User: How can a nanobody grip a surface where small hydrophobic side chains sit among glycines, exposed backbone and charged groups? The target is ferrous iron transport protein A from Celerinatantimonas.

Target: MTNQATQTGAPQTIKQMQLGNQAVIIKINGTFQQIQRIQMLGLRKGGHIKVVHGPGRRGAVVQSGGARIALGKEIIEQIEVTPINVQEDQTR

Starting nanobody: QVQLQESGGGLVQPGGSLRLSCAASGTGANLNSAGWYRQAPGKERELVASIISGDRTSYAESVEGRFTISRDNVKNTLYLQMNSLKPEDTAMYYCRDFVTQSWGQGTQVTVSS

A model of the two together, with the target as the first chain:
């Protein structure tokens, strides 16, 4: 258990999302190399995601823009999010 | 720390228009991924419009076609243009920066004849 996660309205990560939920990425934790790898997948602070598979023991798949991105179990714990209740995004 | 200040609320007749503004101050504030929420008396606060990465907008079904969210990237100001207002739009309106999770204090919109 992390000391900061339990004190201040513990940040929600992708691991705590449910299938179909949407959110905005607020922070990507990890080493610089891990953060760069996540960003190279197209996930960035301020970006939108929707969970399209998982989360589970093997990780999750999120949709960001037009891409589906598979995230391992460690990565879904490293990406903090703000959940949002947008109903329809179908103006693509 | 981001500080958010809403303005532009007021009393308006049904069918009227208002433009809400939310100014961000403090270091790091930009409202690049942000939204407008509203809370009517006795109801839960709900997201009515959002803008993501300064570009992608989304709206609650109840306001789509009537409200437009936009952002001025020079002034770091978020706007909500509200047209064709209805009595059910009466609420306290709050802006929120999704990245910092900051809230403004709210601006009241009252739609009544």
């Amino acid at each position: 258990m992390t000391n900061q996660a339990t004190q201040t309205g513990a940040p929600q990560t992708i691991k705590q999302m449910q299938l179909g939920n949407q959110a905005v990425i607020i922070k990507i934790n990890g080493t610089f190399q891990q953060i760069q790898r996540i960003q190279m997948l197209g996930l960035r602070k301020g970006g939108h995601i929707k969970v399209v598979h998982g989360p589970g023991r093997r990780g999750a798949v999120v949709q960001s823009g037009g891409a589906r991105i598979a995230l391992g179990k460690e990565i879904i714990e490293q990406i903090e999010v703000t959940p949002i209740n947008v109903q329809e995004d179908q103006t693509r | 720390q981001v500080q958010l200040q809403e303005s532009g609320g007021g009393l308006v007749q049904p069918g009227g228009s208002l433009r809400l503004s939310c100014a961000a101050s403090g270091t790091g504030a930009n409202l690049n991924s942000a939204g407008w929420y509203r809370q009517a008396p006795g109801k839960e606060r709900e997201l009515v419009a959002s803008i993501i990465s300064g570009d992608r907008t989304s709206y609650a079904e109840s306001v789509e076609g009537r409200f437009t969210i936009s952002r001025d990237n020079v002034k770091n100001t978020l706007y909500l243009q509200m047209n064709s207002l209805k009595p059910e739009d009466t609420a306290m309106y709050y802006c929120r920066d999704f990245v910092t999770q900051s809230w403004g204090q709210g601006t009241q919109v009252t739609v009544s004849s």

Expert: It has to cover nonpolar patches while satisfying the polar groups it buries. Numbering runs sequentially along each chain. Initially, binder S33, I52 and R56 meet the target's G46 to H48 stretch, while the CDR3 loop reaches target V24, I26, K45, T82 and I84. All structures and binding effects here are computed, not measured, and may be mistaken.

User: Does the first trial, R to L at binder position 56, push affinity up or down?

Expert: Down, by prediction. In CDR2, R56 lies against target H48 and hydrogen-bonds to it. Leucine's side chain cannot make that bond, which may be why the variant has no reliable placement.

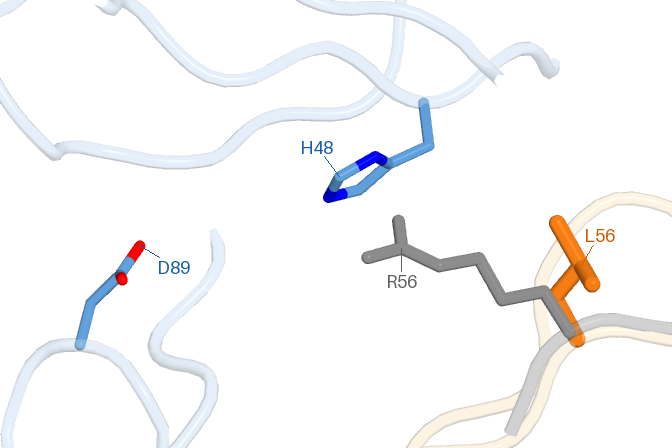
R to L at position 56 near target H48 and D89, with the old side chain gray, the new one orange and target residues blue. Dashes in these pictures mark polar contacts in a single prediction; the text counts only contacts that most of the models share.

User: Sort I to L at position 52 into a bin: stronger binder, weaker binder or no change.

Expert: A far weaker binder, as modelled. Binder I52 rests on target G47 and H48, whereas the leucine variant docks uncertainly. The two are isomers, so shape probably matters beyond hydrophobicity.

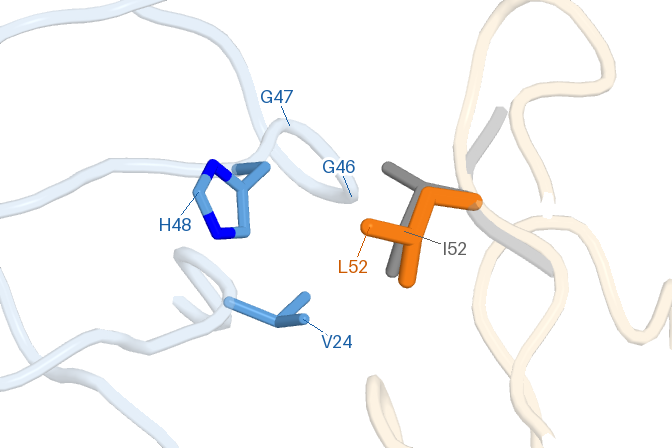
I to L at position 52, overlaid on the earlier pose, with target V24, G47 and H48.

User: Would S to Q at position 58 be preferred over the best design so far?

Expert: No, the starting design is predicted to bind far better. Binder S58 has no lasting target contact and the variant has no clear pose, so contacts do not explain the loss.

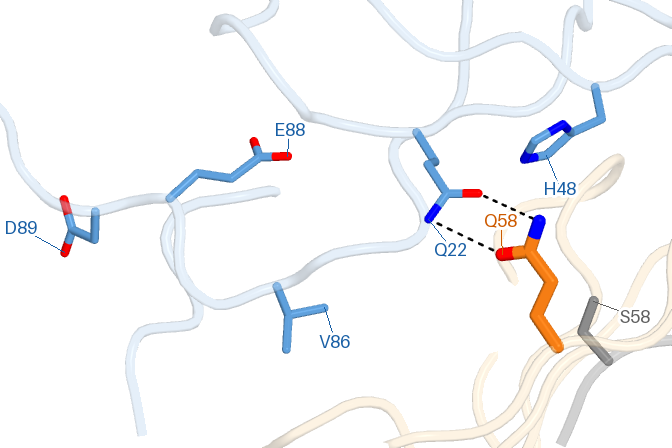
S to Q at position 58, with target Q22, H48 and V86.

User: Is the binder improved by Q to E at position 101?

Expert: It appears not; predicted binding worsens sharply. In CDR3, Q101 touches target I26 and hydrogen-bonds to T82. Glutamate keeps the shape but adds charge and loses the amide donor, perhaps explaining why no convincing complex emerges.

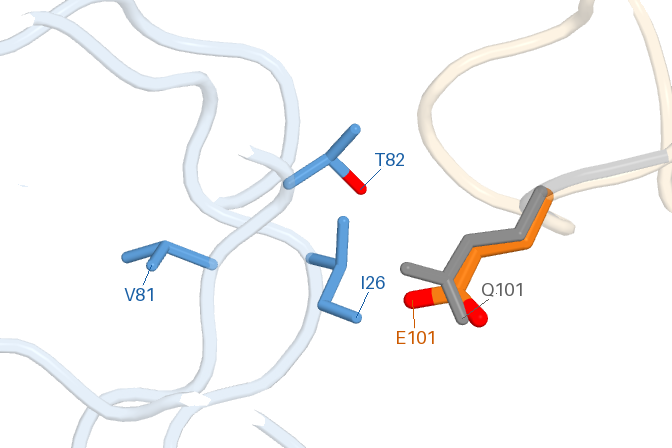
Q to E at position 101, overlaid on the earlier pose, with target I26 and T82.

User: What happens to affinity with S to N at position 53?

Expert: Computed affinity falls. Binder S53 only grazes target G46 and G47, and with asparagine the docking becomes uncertain. A larger side chain may fit poorly so near the backbone.

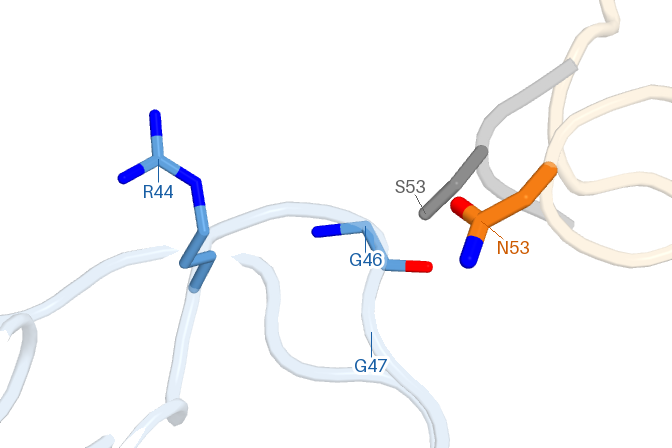
S to N at position 53, with target R44, G46 and G47.

User: Would Q to F at position 101 hurt the binder's grip?

Expert: Yes, it is expected to weaken binding greatly, and no dependable pose remains. Phenylalanine might cover target I26, but its ring cannot replace glutamine's hydrogen bond to T82.

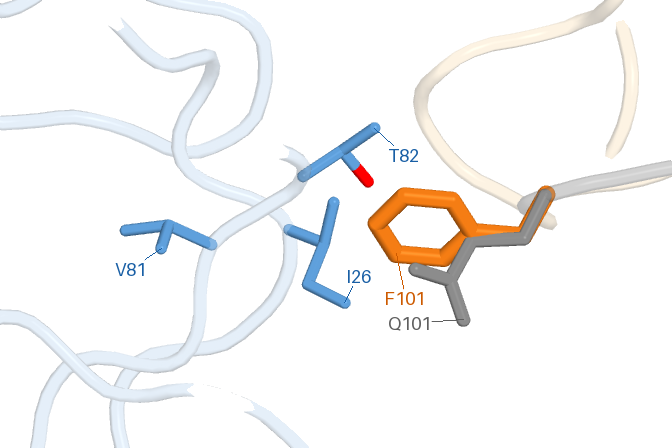
Q to F at position 101, overlaid on the earlier pose, with target I26 and T82.

User: In your opinion, does S to Y at position 58 move affinity up or down?

Expert: Far down, in the prediction. A serine without a steady partner becomes a bulky aromatic, and the binder's placement turns unclear. Crowding is possible, though no contact shows it.

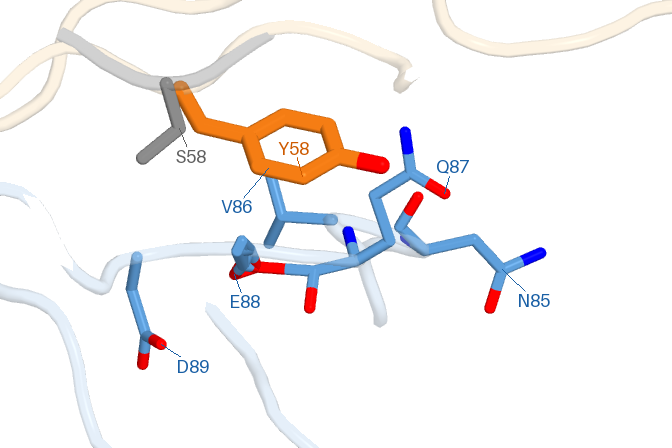
S to Y at position 58, overlaid on the earlier pose, with target N85 through D89.

User: Take I to W at position 52 with V to Q at position 99: stronger, weaker or unchanged?

Expert: Much weaker, as computed, with no trustworthy pose. Binder I52 normally meets target G47 and H48, and binder V99 meets target K45. Tryptophan may be too large or glutamine too polar; this trial cannot separate them.

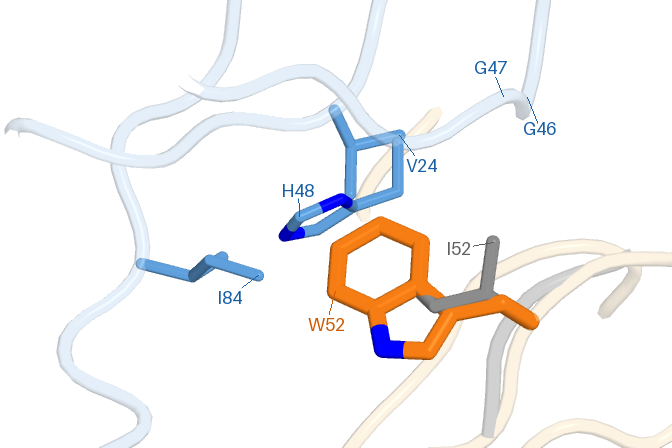
I to W at position 52, overlaid on the earlier pose, with target V24, H48 and I84.

User: Would Q to V at position 101 be preferred for engaging the target?

Expert: No, the start, still the best design so far, is predicted to bind much better. Valine leaves the docking unresolved. Like glutamate and phenylalanine, it lacks glutamine's amide, suggesting that the bond to target T82 matters in this design.

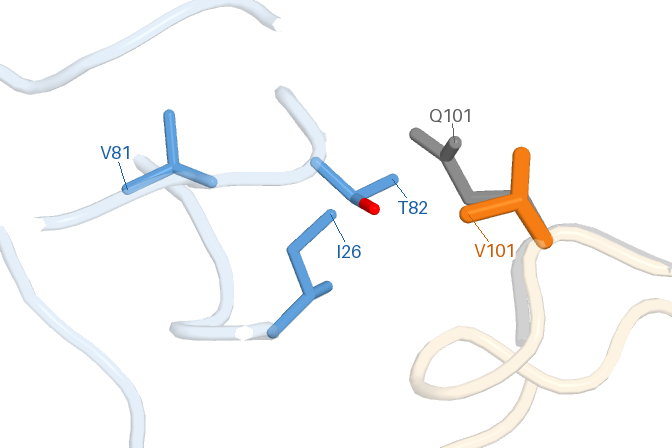
Q to V at position 101, overlaid on the earlier pose, with target I26 and T82.

User: Does V to I at position 99 improve the binder?

Expert: It appears so; predicted binding improves, and the edit carries forward. Like valine, I99 lies against target K45, whose hydrocarbon stem may suit the extra carbon. The pose also shifts: binder Y37 and R96 hydrogen-bond to the backbone of target I84 and P83, respectively, and binder E44 meets target Q87. Binder R56 loses its hold on target H48. The benefit may come largely from this repositioning.

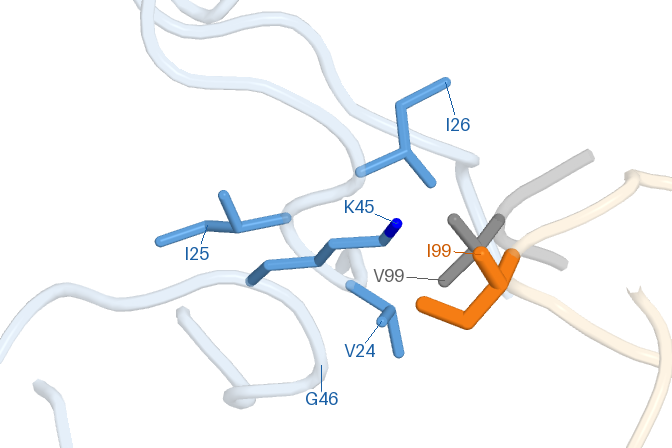
V to I at position 99, with target I26, K45 and G46.

User: How does affinity respond to F to W at position 98 plus I to L at position 99?

Expert: Modelled affinity falls steeply. Binder F98 contacts target V24, T82 and I84, with a backbone hydrogen bond to T82, while binder I99 rests on target K45. The variant finds no settled arrangement. Either the larger ring or the altered branching could be responsible.

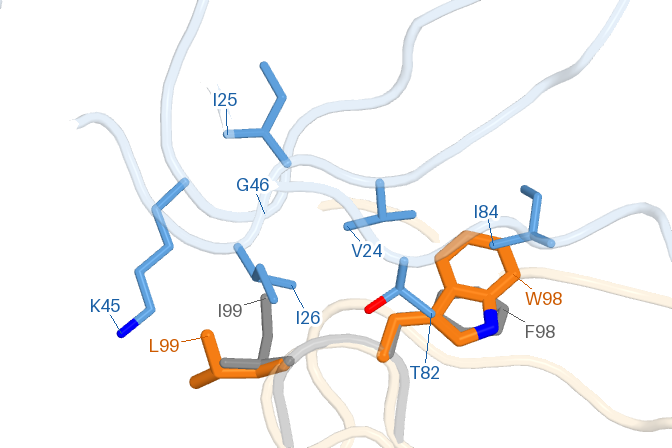
F to W at position 98 and I to L at position 99, overlaid on the earlier pose, with target V24, K45, T82 and I84.

User: Would I to R at position 99 loosen the grip?

Expert: Yes, severely, according to the prediction. Arginine brings positive charge to where isoleucine touches target K45. Repulsion is plausible, though the modelled complex is too uncertain to confirm it.

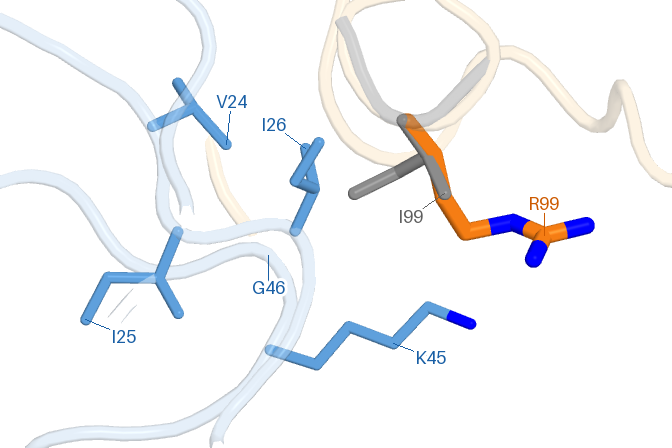
I to R at position 99, overlaid on the earlier pose, with target I26 and K45.

User: Which way does affinity go with N to L at position 32 and I to F at position 52?

Expert: Up, as computed, and both edits join the best design so far. In CDR1, N32 has no steady partner, but L32 covers target K45 and G46. Binder F52 keeps isoleucine's contact with target H48 and trades G47 for the hydrophobic V24 and I84. As the pose shifts, binder S53 hydrogen-bonds to the backbone of target K45 and G46, while binder Q101 loses its bond to target T82. Neither edit can take sole credit.

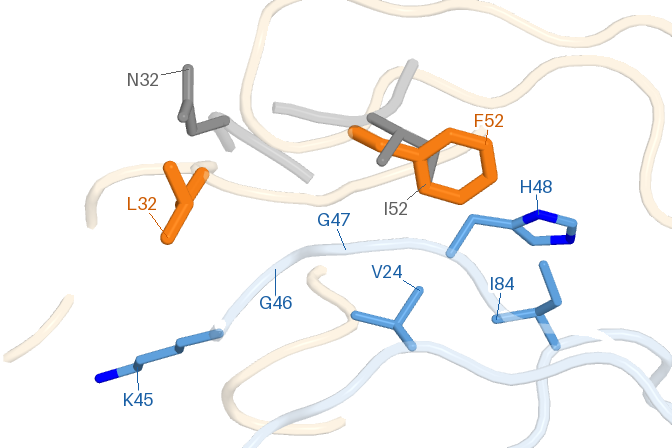
N to L at position 32 and I to F at position 52, with target V24, K45, G46, H48 and I84.

User: Which bin takes F to H at position 52 with F to L at position 98: stronger, weaker or no change?

Expert: Weaker, by prediction. Binder H52 keeps only target H48, while binder L98 retains target V24 and the backbone bond to T82. Both lose target I84. Binder S33 gains contact with target V24, but S33 and S53 each lose a bond to the target backbone. Reduced hydrophobic coverage is a likely cause, with each edit's share unknown.

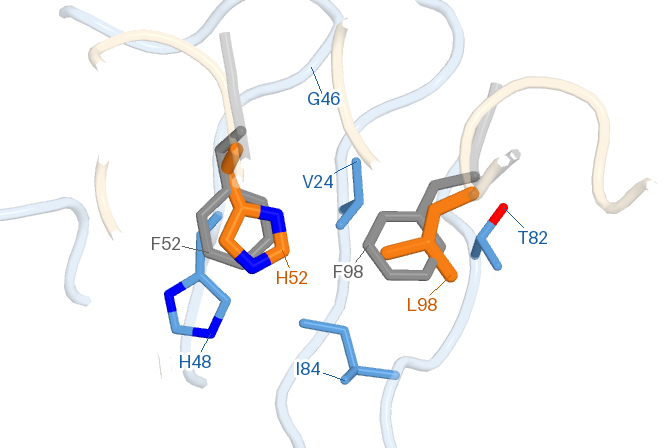
F to H at position 52 and F to L at position 98, with target V24, H48, T82 and I84.

User: Would S to L at position 58 be preferred over the best design so far?

Expert: Yes, it is predicted to bind better, and it is kept. Unlike serine, L58 settles against target H48. The pose adjusts, binder R56 meets target G65, and binder Q101 regains its bond to target T82. Leucine may offer the histidine ring a suitably sized nonpolar surface. Glutamine and tyrosine appear only in the starting background, so context could also explain the contrast.

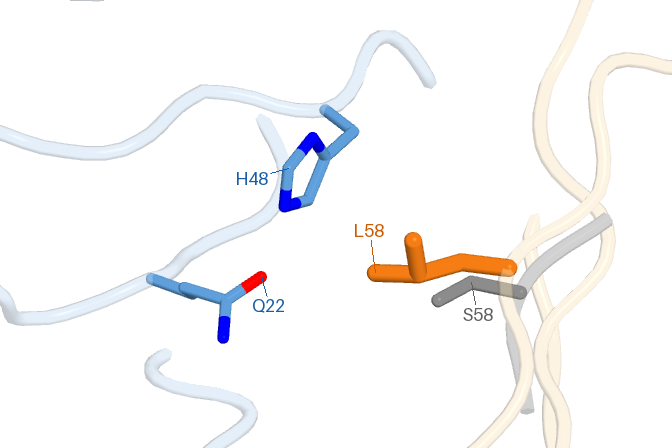
S to L at position 58, with target Q22 and H48.

User: Is this binder improved by F to V at position 52?

Expert: It appears not; computed binding worsens greatly. Binder V52 touches target G47 and H48 but misses V24 and I84. Although binder F98 gains contact with target T82, binder L32 leaves target K45 and G46, and binder S53 loses its backbone-to-backbone bond with G46. The ring may help seat its neighbours.

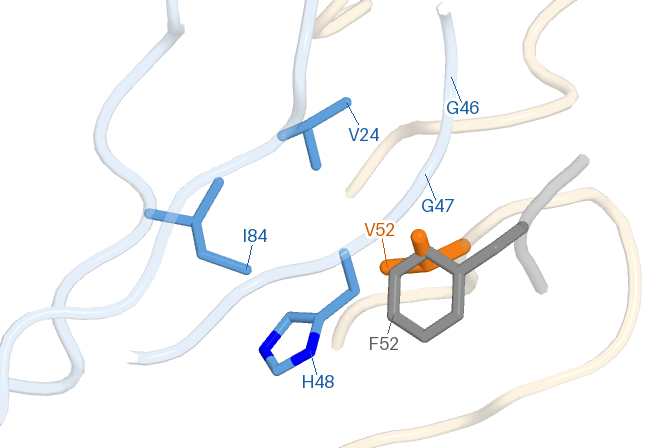
F to V at position 52, with target V24, G47, H48 and I84.

User: What happens to affinity with F to L at position 52?

Expert: Predicted affinity drops sharply. Leucine retains only target H48, losing V24 and I84. Binder L32 again loses its contacts, and binder S53 loses a bond to the backbone of target G47. A smaller aliphatic group apparently cannot span what phenylalanine does.

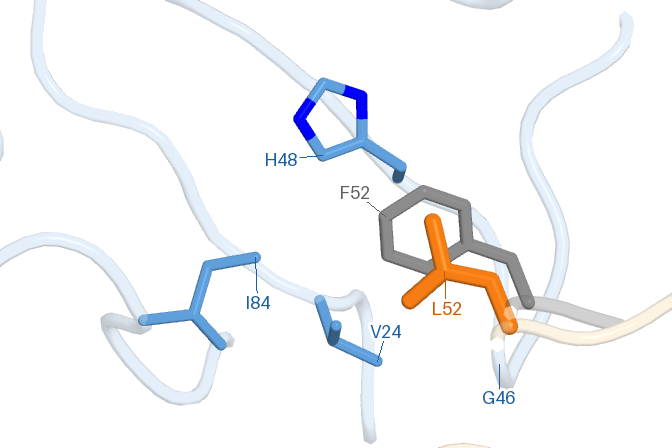
F to L at position 52, with target V24, H48 and I84.

User: Which design is best overall?

Expert: The one combining N to L at position 32, I to F at position 52, S to L at position 58 and V to I at position 99. It is predicted to bind far better than the start, with a confidently modelled interface.

Final design: QVQLQESGGGLVQPGGSLRLSCAASGTGANLLSAGWYRQAPGKERELVASIFSGDRTLYAESVEGRFTISRDNVKNTLYLQMNSLKPEDTAMYYCRDFITQSWGQGTQVTVSS

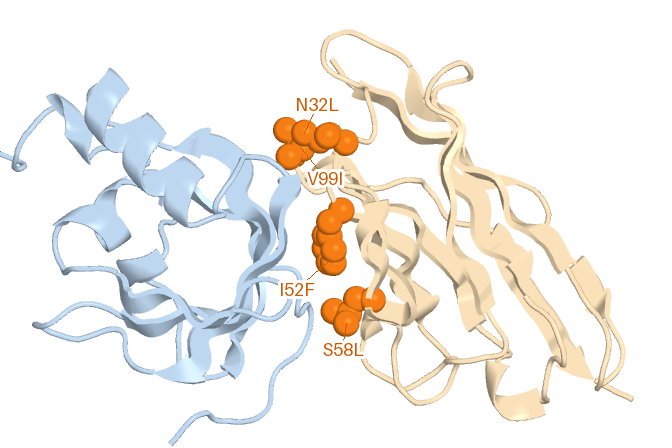
The whole final complex, with the target pale blue, the binder pale orange and side chains that differ from the start as orange spheres.

User: What does this target want from a binder?

Expert: The predictions favor phenylalanines at binder positions 52 and 98, both covering target V24 and I84. Around them sit aliphatic side chains: L32 on target K45 and G46, L58 on target H48, and I99 on target I26 and K45.

They also favor keeping polar partners. The binder's small S33 and S53 bond to backbone around target G46, binder R56 to target H48, and binder Q101 to target T82. Binder Y37 and R96 bond to the backbone of target I84 and P83, though no trial varies them.

The predictions argue against smaller aliphatic residues at binder position 52, asparagine at 53, leucine at 56, arginine at 99 and giving up glutamine at 101. Glutamine and tyrosine at 58 fare poorly in the starting design. Tryptophan at 52 or 98 also looks risky, although that evidence comes only from paired edits.